Researcher: The target is a DUF3168 domain-containing protein from Microbacterium: MFSDIAGVRAALKERLAPDLPVRWSIEENLKQPPTEYRAPLITFEFTRFEAAPDGQELGAGQVGAAVDLVLGSPMTADEKGEDDVDQLALTLVQVLDRQSDMYWSTAEKQRLESGQWVWRIHTIVLTESKE

The starting nanobody, numbered sequentially along its chain, is: QVQLVESGGGLVQAGGSLRLSCAASGFDFDESRMGWYRQAPGKEREFVAAINIETDDTYYADSVKGRFTISRDNAKNTVYLQMNSLKPEDTAVYYCAVQLDDPDSLSPSKKYWGQGTQVTVSS

This is the structural model for those sequences.
Amino acid sequence: MFSDIAGVRAALKERLAPDLPVRWSIEENLKQPPTEYRAPLITFEFTRFEAAPDGQELGAGQVGAAVDLVLGSPMTADEKGEDDVDQLALTLVQVLDRQSDMYWSTAEKQRLESGQWVWRIHTIVLTESKE
Amino acid sequence: QVQLVESGGGLVQAGGSLRLSCAASGFDFDESRMGWYRQAPGKEREFVAAINIETDDTYYADSVKGRFTISRDNAKNTVYLQMNSLKPEDTAVYYCAVQLDDPDSLSPSKKYWGQGTQVTVSS
């Protein structure tokens, strides 16, 4: 159902937000979480187009858009907090797994250049032109 | 105890309008996300619209964007769904739902549901 890149980030926010915990926020125009925020935060990073995601040929006029979801948590983790951070990622991928016209492949912990730890979820959204 | 009381459903001709209301009680209205879902016969319940009461952010399904408007009256702890330019495809039972703030924010928000109100759009 996605028809252009300008709308992909806004549409992802509208599809995901109703099923995420109420306090989570989505900053669709940022590529990475800032260094300070109060609640779990998702940002989006477009990375590439794919003609045959997972080796599956798409129909005419369809293209896969690779969008990474970058999930940050507030800075508070001690050892007990690590399970909570990992649970945030599990929550997000379960929401993603229910969506049509997109799928996720992997989720991985990553350290940003800022020194923050985030979860990066590699997601393909299907785009379609009218032709 | 969460209570949601819907009203405003009915029969309307295509192109017409209806306004649904959902009166809420038993929770912190100001820290909730309230919404509308609908279920047509033989189909799964689908998202229609939602509003985060604290931030005033609104979300709409593509099929209703531009035709439906969600709003709220905090003094009455009530949300509304203004439905304009109604189509036969909008025929469904409409459910009010609320998602409460979870202090840990670790799990998907639990939804509490109203009883539903029937909307029927005739050709």
């Amino acid at each position: 159902m996605f028809s252009d890149i300008a709308g992909v980030r806004a549409a992802l926010k509208e599809r995901l937000a109703p099923d995420l915990p109420v306090r989570w926020s989505i900053e669709e125009n940022l590529k990475q979480p800032p260094t300070e925020y109060r609640a779990p935060l998702i940002t989006f990073e477009f990375t590439r187009f794919e003609a045959a995601p997972d080796g599956q040929e798409l129909g005419a006029g369809q293209v896969g858009a690779a969008v990474d979801l970058v999930l940050g948590s507030p800075m508070t983790a001690d050892e007990k907090g690590e399970d909570d951070v990992d649970q945030l990622a599990l929550t997000l991928v379960q929401v993603l797994d229910r969506q049509s016209d997109m799928y996720w492949s992997t989720a991985e912990k990553q350290r940003l250049e800022s020194g923050q730890w985030v979860w990066r979820i590699h997601t393909i959204v299907l785009t379609e032109s009218k032709e | 105890q969460v209570q949601l009381v819907e009203s405003g459903g009915g029969l309307v001709q295509a192109g017409g309008s209806l306004r649904l209301s959902c009166a809420a009680s038993g929770f912190d209205f100001d820290e909730s996300r309230m919404g509308w879902y609908r279920q047509a016969p033989g189909k799964e319940r689908e998202f229609v619209a939602a509003i985060n009461i604290e931030t005033d952010d609104t979300y709409y399904a593509d099929s209703v964007k531009g035709r439906f408007t969600i709003s709220r009256d905090n003094a009455k702890n009530t949300v509304y769904l203004q439905m304009n330019s109604l189509k036969p495809e909008d025929t469904a039972v409409y459910y009010c739902a609320v998602q409460l703030d979870d202090p840990d924010s670790l799990s998907p928000s639990k939804k509490y549901w109203g009883q539903g109100t029937q909307v029927t759009v005739s050709s």

Modeller: All structures and binding effects here are predicted, not measured.

Researcher: The first candidate gives the binder leucine in place of Gln99 and alanine in place of Ser107, both in CDR3. Gln99 hydrogen-bonds to target Pro18's backbone; Ser107 grazes target Pro21 and Thr91.

Modeller: It scores far below the starting sequence, with no reliable binding pose. Leucine cannot make that hydrogen bond, but this alone may not explain the drop.

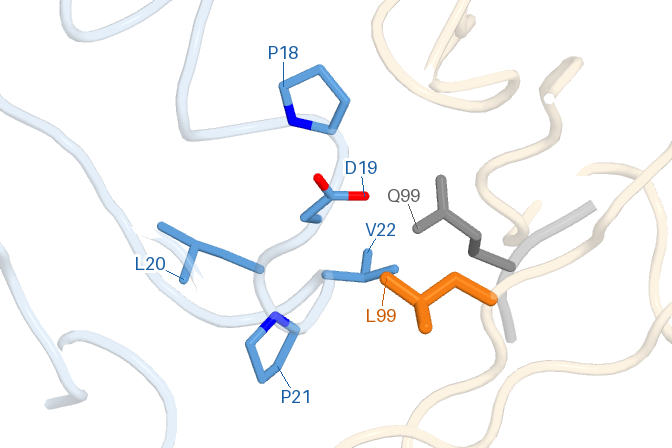
Leucine in place of Gln99 near target residues Pro18 to Val22, with the old side chain gray, the new orange and the target blue. The close-ups each come from a single predicted structure, whose polar contacts are dashed; a bond that most other predictions lack is treated as absent in the text.

Researcher: What about arginine in place of Gln99, with glutamate in place of Asp101, which salt-bridges target Arg23?

Modeller: The predicted effect is strongly negative, and no convincing complex forms. Glutamate keeps the charge, so its extra length or the bulky arginine may be responsible.

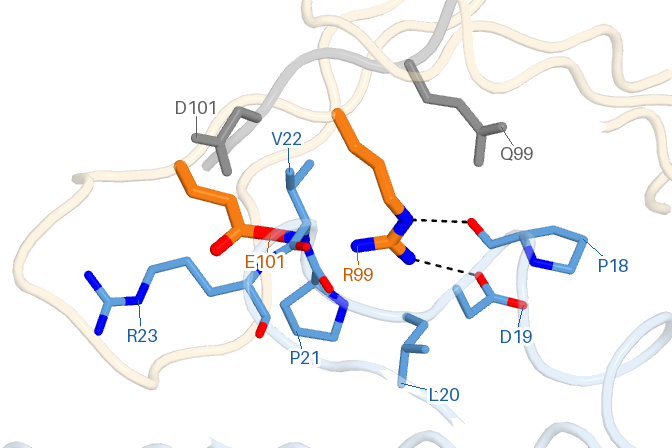
Arginine in place of Gln99 and glutamate in place of Asp101, near target residues Pro18 to Arg23.

Researcher: In CDR1, take tyrosine in place of Glu31 and phenylalanine in place of Arg33. Glu31 brushes the target; Arg33 hydrogen-bonds to the target backbone at Ala17, Pro18 and Leu20.

Modeller: This scores below the parent sequence. Tyrosine finds no steady contact. Phenylalanine still rests against target Pro18 and Val22 but cannot donate hydrogen bonds, a likely cost.

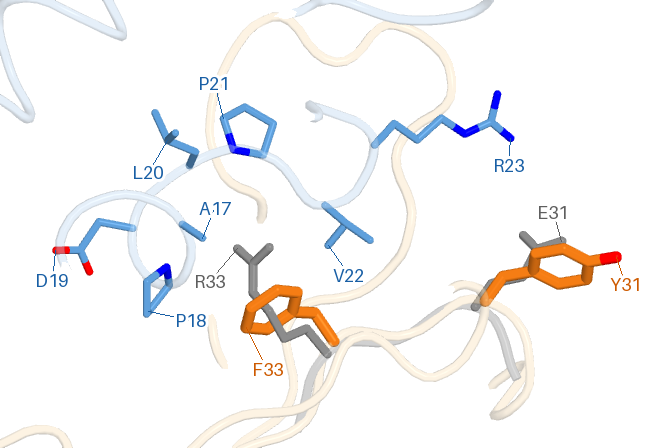
Phenylalanine in place of Arg33 and tyrosine in place of Glu31, near target residues Ala17 to Arg23.

Researcher: And histidine in place of that same Arg33, with threonine in place of the lightly touching Ser107?

Modeller: A large negative effect is predicted, without a dependable pose. Histidine is probably too short to reproduce arginine's hydrogen bonds, though threonine may contribute.

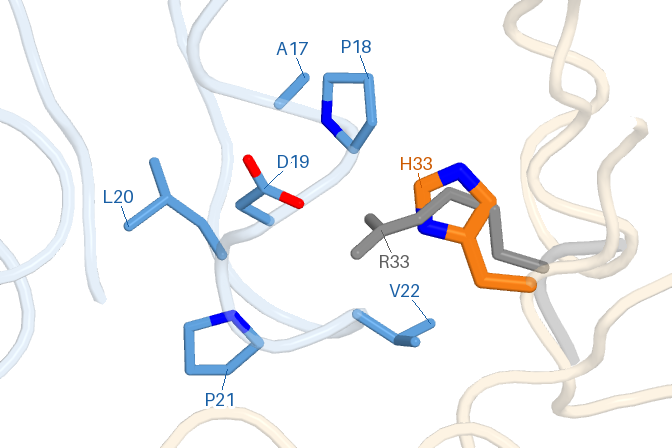
Histidine in place of Arg33, near target residues Ala17 to Val22.

Researcher: Next is alanine in place of Ser107, with arginine in place of Lys111, which salt-bridges target Asp19.

Modeller: It scores above the parent sequence, and both mutations carry forward. Ala107 touches only lightly. Arg111 keeps the salt bridge and adds a hydrogen bond to target Pro18's backbone, so its branched, charged tip plausibly helps by serving two partners. Binder Tyr59, Tyr60 and Asp101 also gain contacts.

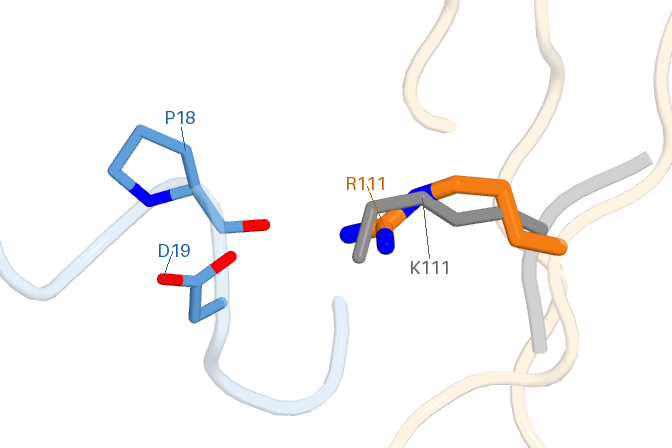
Arginine in place of Lys111, near target Pro18 and Asp19.

Researcher: Now leucine in place of Gln99, still bonded to target Pro18, and leucine in place of Pro108, which lies against target Thr91.

Modeller: The predicted effect is positive, making this the parent sequence. Leu99 meets target Val22, a hydrophobic match, and Leu108 meets target Gln87. The backbone hydrogen bond to target Trp24 passes from binder Ser105 to Leu106, suggesting that CDR3 resettles. Leu99 and Ala107 fared badly in the first candidate, so their effect seems to depend on Arg111, Leu108 or both.

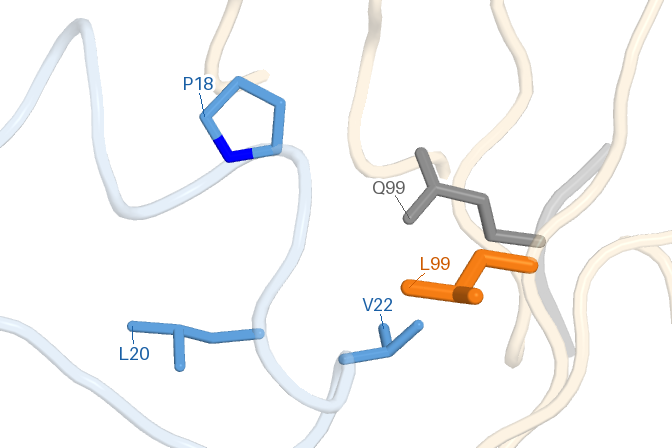
Leucine in place of Gln99, near target Pro18, Leu20 and Val22.

Researcher: Consider asparagine in place of Asp101 and isoleucine in place of Leu108, the neighbor of target Gln87. Besides its salt bridge, Asp101 now hydrogen-bonds to the target backbone at Val22 and Arg23.

Modeller: That scores far below the parent sequence. Asn101 merely leans on target Arg23, and Ile108 just grazes target Pro21. Losing the charge and hydrogen bonds probably matters, though isoleucine may also disturb the loop.

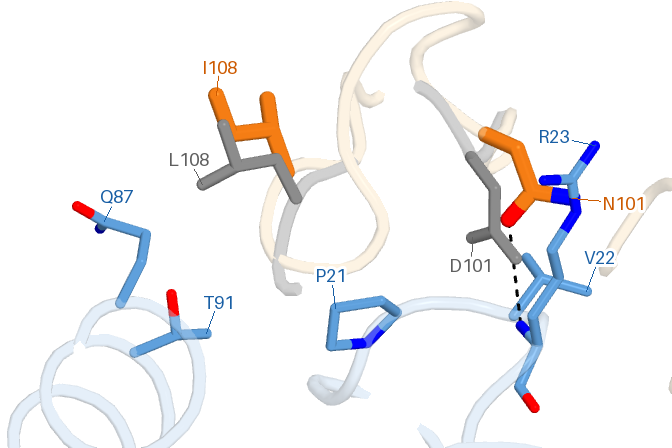
Asparagine in place of Asp101 and isoleucine in place of Leu108, near target Pro21, Val22, Arg23 and Gln87.

Researcher: How about isoleucine in place of Asp101, plus isoleucine in place of CDR2's Asn52, which skims target Val22?

Modeller: The predicted effect is sharply negative, and the binder's placement is uncertain. A hydrophobic side chain at 101 cannot pair with target Arg23's charge, which may account for some of it.

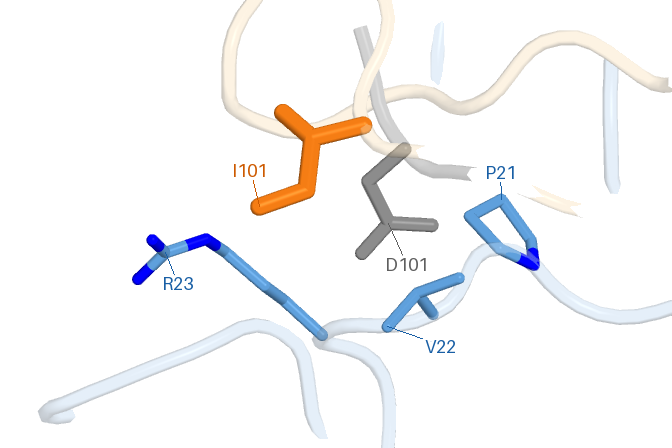
Isoleucine in place of Asp101, near target Pro21, Val22 and Arg23.

Researcher: Suppose isoleucine in place of Asn52 comes with glycine in place of Ala107. That alanine now nestles against target Gln87 and Leu88, its backbone bonded to target Thr91.

Modeller: The candidate scores far below the parent sequence. Gly107 keeps the hydrogen bond but loses the packing, and may loosen the loop. Ile52 has no stable target contact, yet could share the blame.

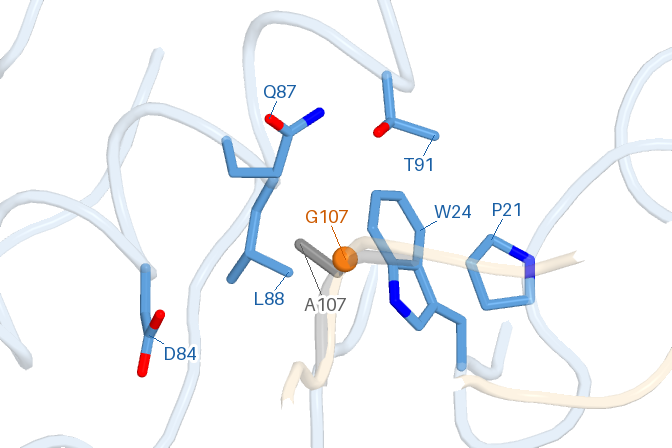
Glycine in place of Ala107, near target Gln87, Leu88 and Thr91.

Researcher: What of alanine in place of Ser32 and tyrosine in place of Leu106? Ser32 brushes target Val22; Leu106 sits against target Arg23, Pro40, Pro74 and Met75.

Modeller: The predicted effect is about neutral, so the parent sequence stays. Both positions keep their contacts, suggesting that this patch accepts an aromatic ring about as readily as leucine.

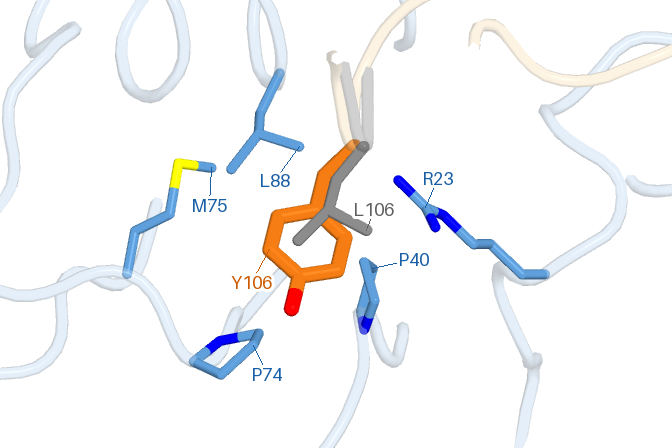
Tyrosine in place of Leu106, near target Arg23, Pro40, Pro74 and Met75.

Researcher: Then tyrosine in place of Asp101 and arginine in place of Ser105? Asp101 pairs with target Arg23, which Ser105 only skims.

Modeller: This scores far below the parent sequence, with no trustworthy pose. Removing an acid while adding a positive charge near target Arg23 may turn attraction into repulsion.

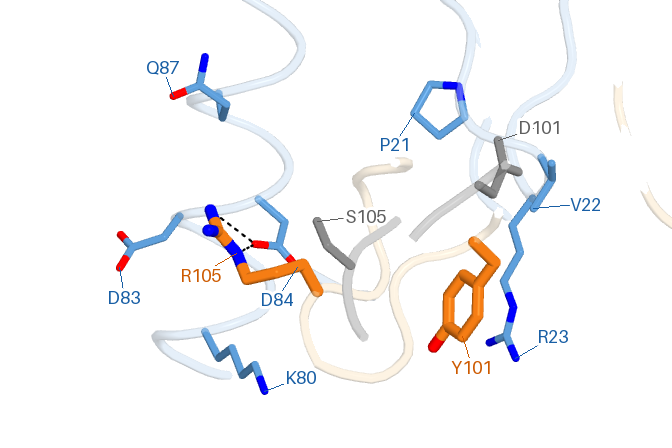
Tyrosine in place of Asp101 and arginine in place of Ser105, with target Arg23, Lys80, Asp83 and Asp84.

Researcher: Take lysine in place of Tyr59 and histidine in place of Leu108. Tyr59, in CDR2, covers target Glu14, Ala17 and Pro18; Leu108 touches target Gln87.

Modeller: The prediction is strongly negative. His108 retains its neighbor, but Lys59 reaches only target Glu14, without a salt bridge, and binder Arg33 loses hold of target Pro18. The broad ring may cover this helix better than a flexible chain.

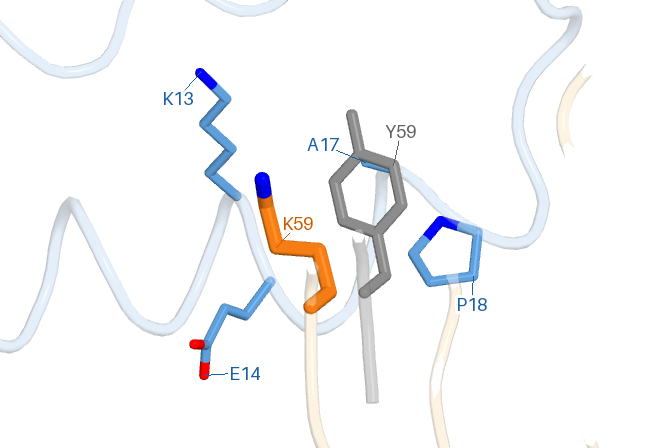
Lysine in place of Tyr59, near target Lys13, Glu14, Ala17 and Pro18.

Researcher: And tyrosine in place of the lightly touching Asn52, with proline in place of Ala107, whose backbone bonds to target Thr91?

Modeller: It scores far below the parent sequence and finds no reliable placement. Proline lacks an amide hydrogen and restricts the backbone, which could break that bond; tyrosine's bulk might also interfere.

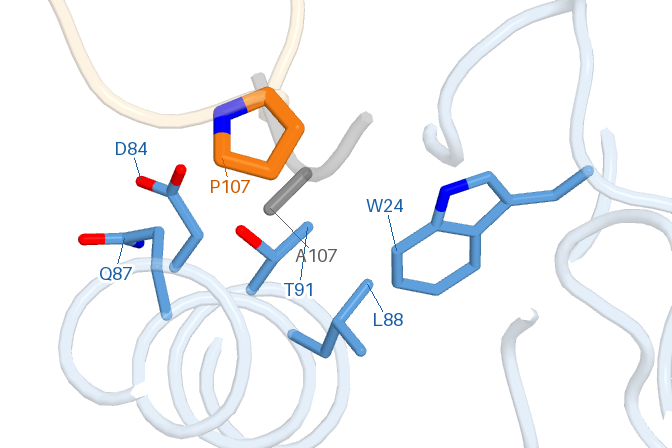
Proline in place of Ala107, overlaid on the parent sequence's pose near target Gln87, Leu88 and Thr91.

Researcher: What about valine in place of Tyr59, on the target helix around Ala17, and tryptophan in place of Leu108, beside target Gln87?

Modeller: The predicted effect is negative. Trp108 keeps that contact, while Val59 touches target Glu14 and Pro18 but misses Ala17. Binder Arg33 and Tyr60 each lose a hydrogen bond, and new salt bridges from binder Asp57 and Asp62 apparently fail to compensate.

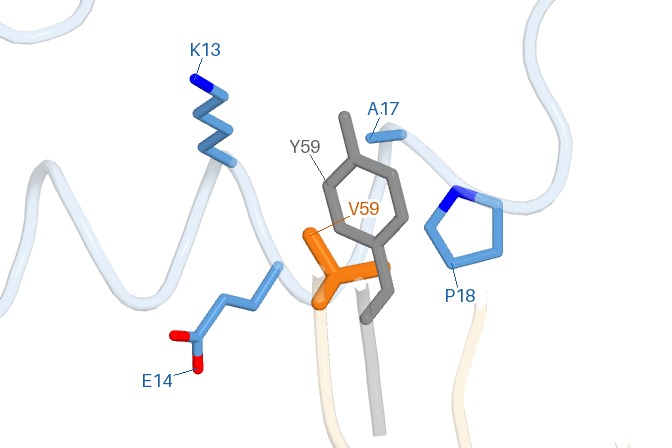
Valine in place of Tyr59, near target Lys13, Glu14, Ala17 and Pro18.

Researcher: Next come arginine in place of Ser32, which grazes target Val22, and methionine in place of Arg33, which bonds to the target backbone.

Modeller: The pair scores far below the parent sequence. Met33 only rests on target Pro18, and Arg32 hardly reaches the target. An arginine next door seemingly cannot restore the lost hydrogen bonds.

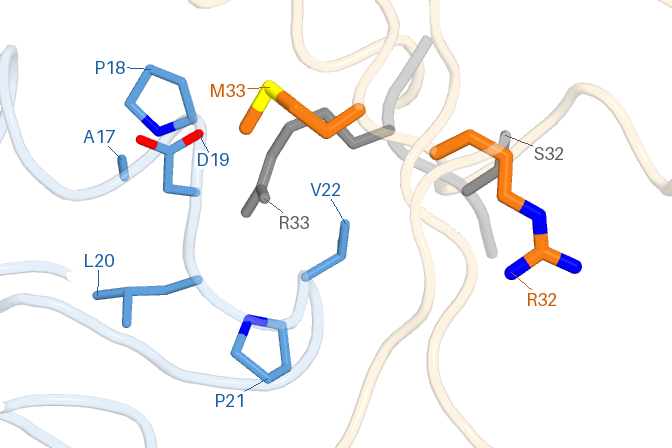
Methionine in place of Arg33 and arginine in place of Ser32, near target residues Ala17 to Val22.

Researcher: And aspartate in place of the helix-covering Tyr59, with glutamate in place of Ser109, which sits against target Pro21?

Modeller: A large negative effect is predicted, with no credible pose. Aspartate gives up the ring and may repel target Glu14, while glutamate may crowd its site.

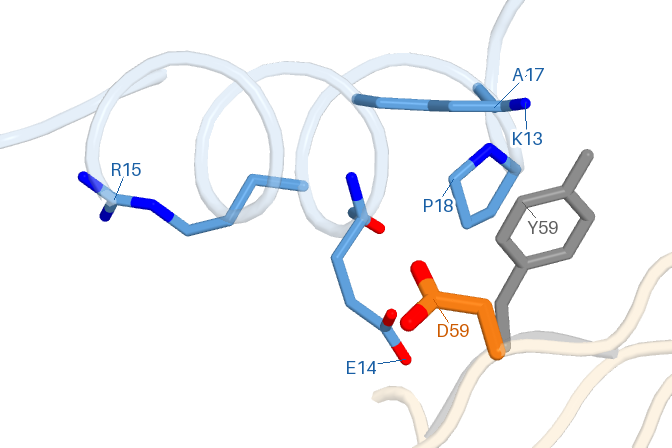
Aspartate in place of Tyr59, overlaid on the parent sequence's pose near target Glu14, Ala17 and Pro18.

Researcher: Which design is best overall?

Modeller: The one with leucine in place of Gln99, alanine in place of Ser107, leucine in place of Pro108 and arginine in place of Lys111. It scores far above the start, with a confidently predicted interface: QVQLVESGGGLVQAGGSLRLSCAASGFDFDESRMGWYRQAPGKEREFVAAINIETDDTYYADSVKGRFTISRDNAKNTVYLQMNSLKPEDTAVYYCAVLLDDPDSLALSKRYWGQGTQVTVSS

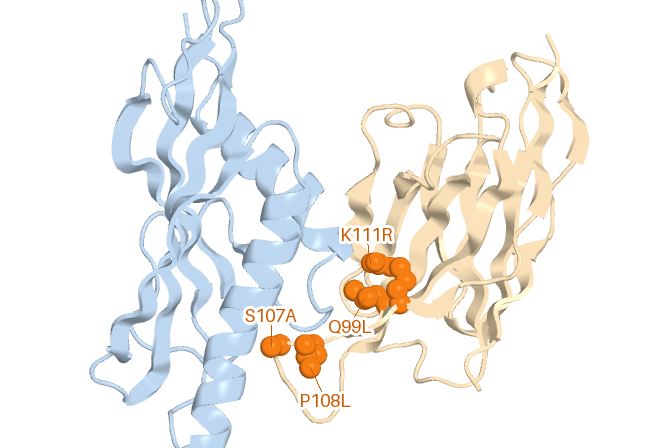
The whole final complex, target pale blue and binder pale orange, with side chains that differ from the start as orange spheres.

Researcher: So what does this target want from a binder?

Modeller: The predictions favor polar anchors along target residues Ala17 to Arg23: binder Arg33 donating hydrogen bonds to the backbone, Asp101 pairing with target Arg23, and Arg111 engaging target Pro18 and Asp19. Around these they favor close packing, from the binder's Tyr59 ring, leucine or tyrosine at 106, and the combination of Leu99, a small Ala107 and Leu108.

They argue against replacing binder Arg33, Tyr59 or Asp101, and against glycine or proline at 107, although both came with a mutation at 52. Since every candidate pairs two mutations, each single-position preference remains an inference.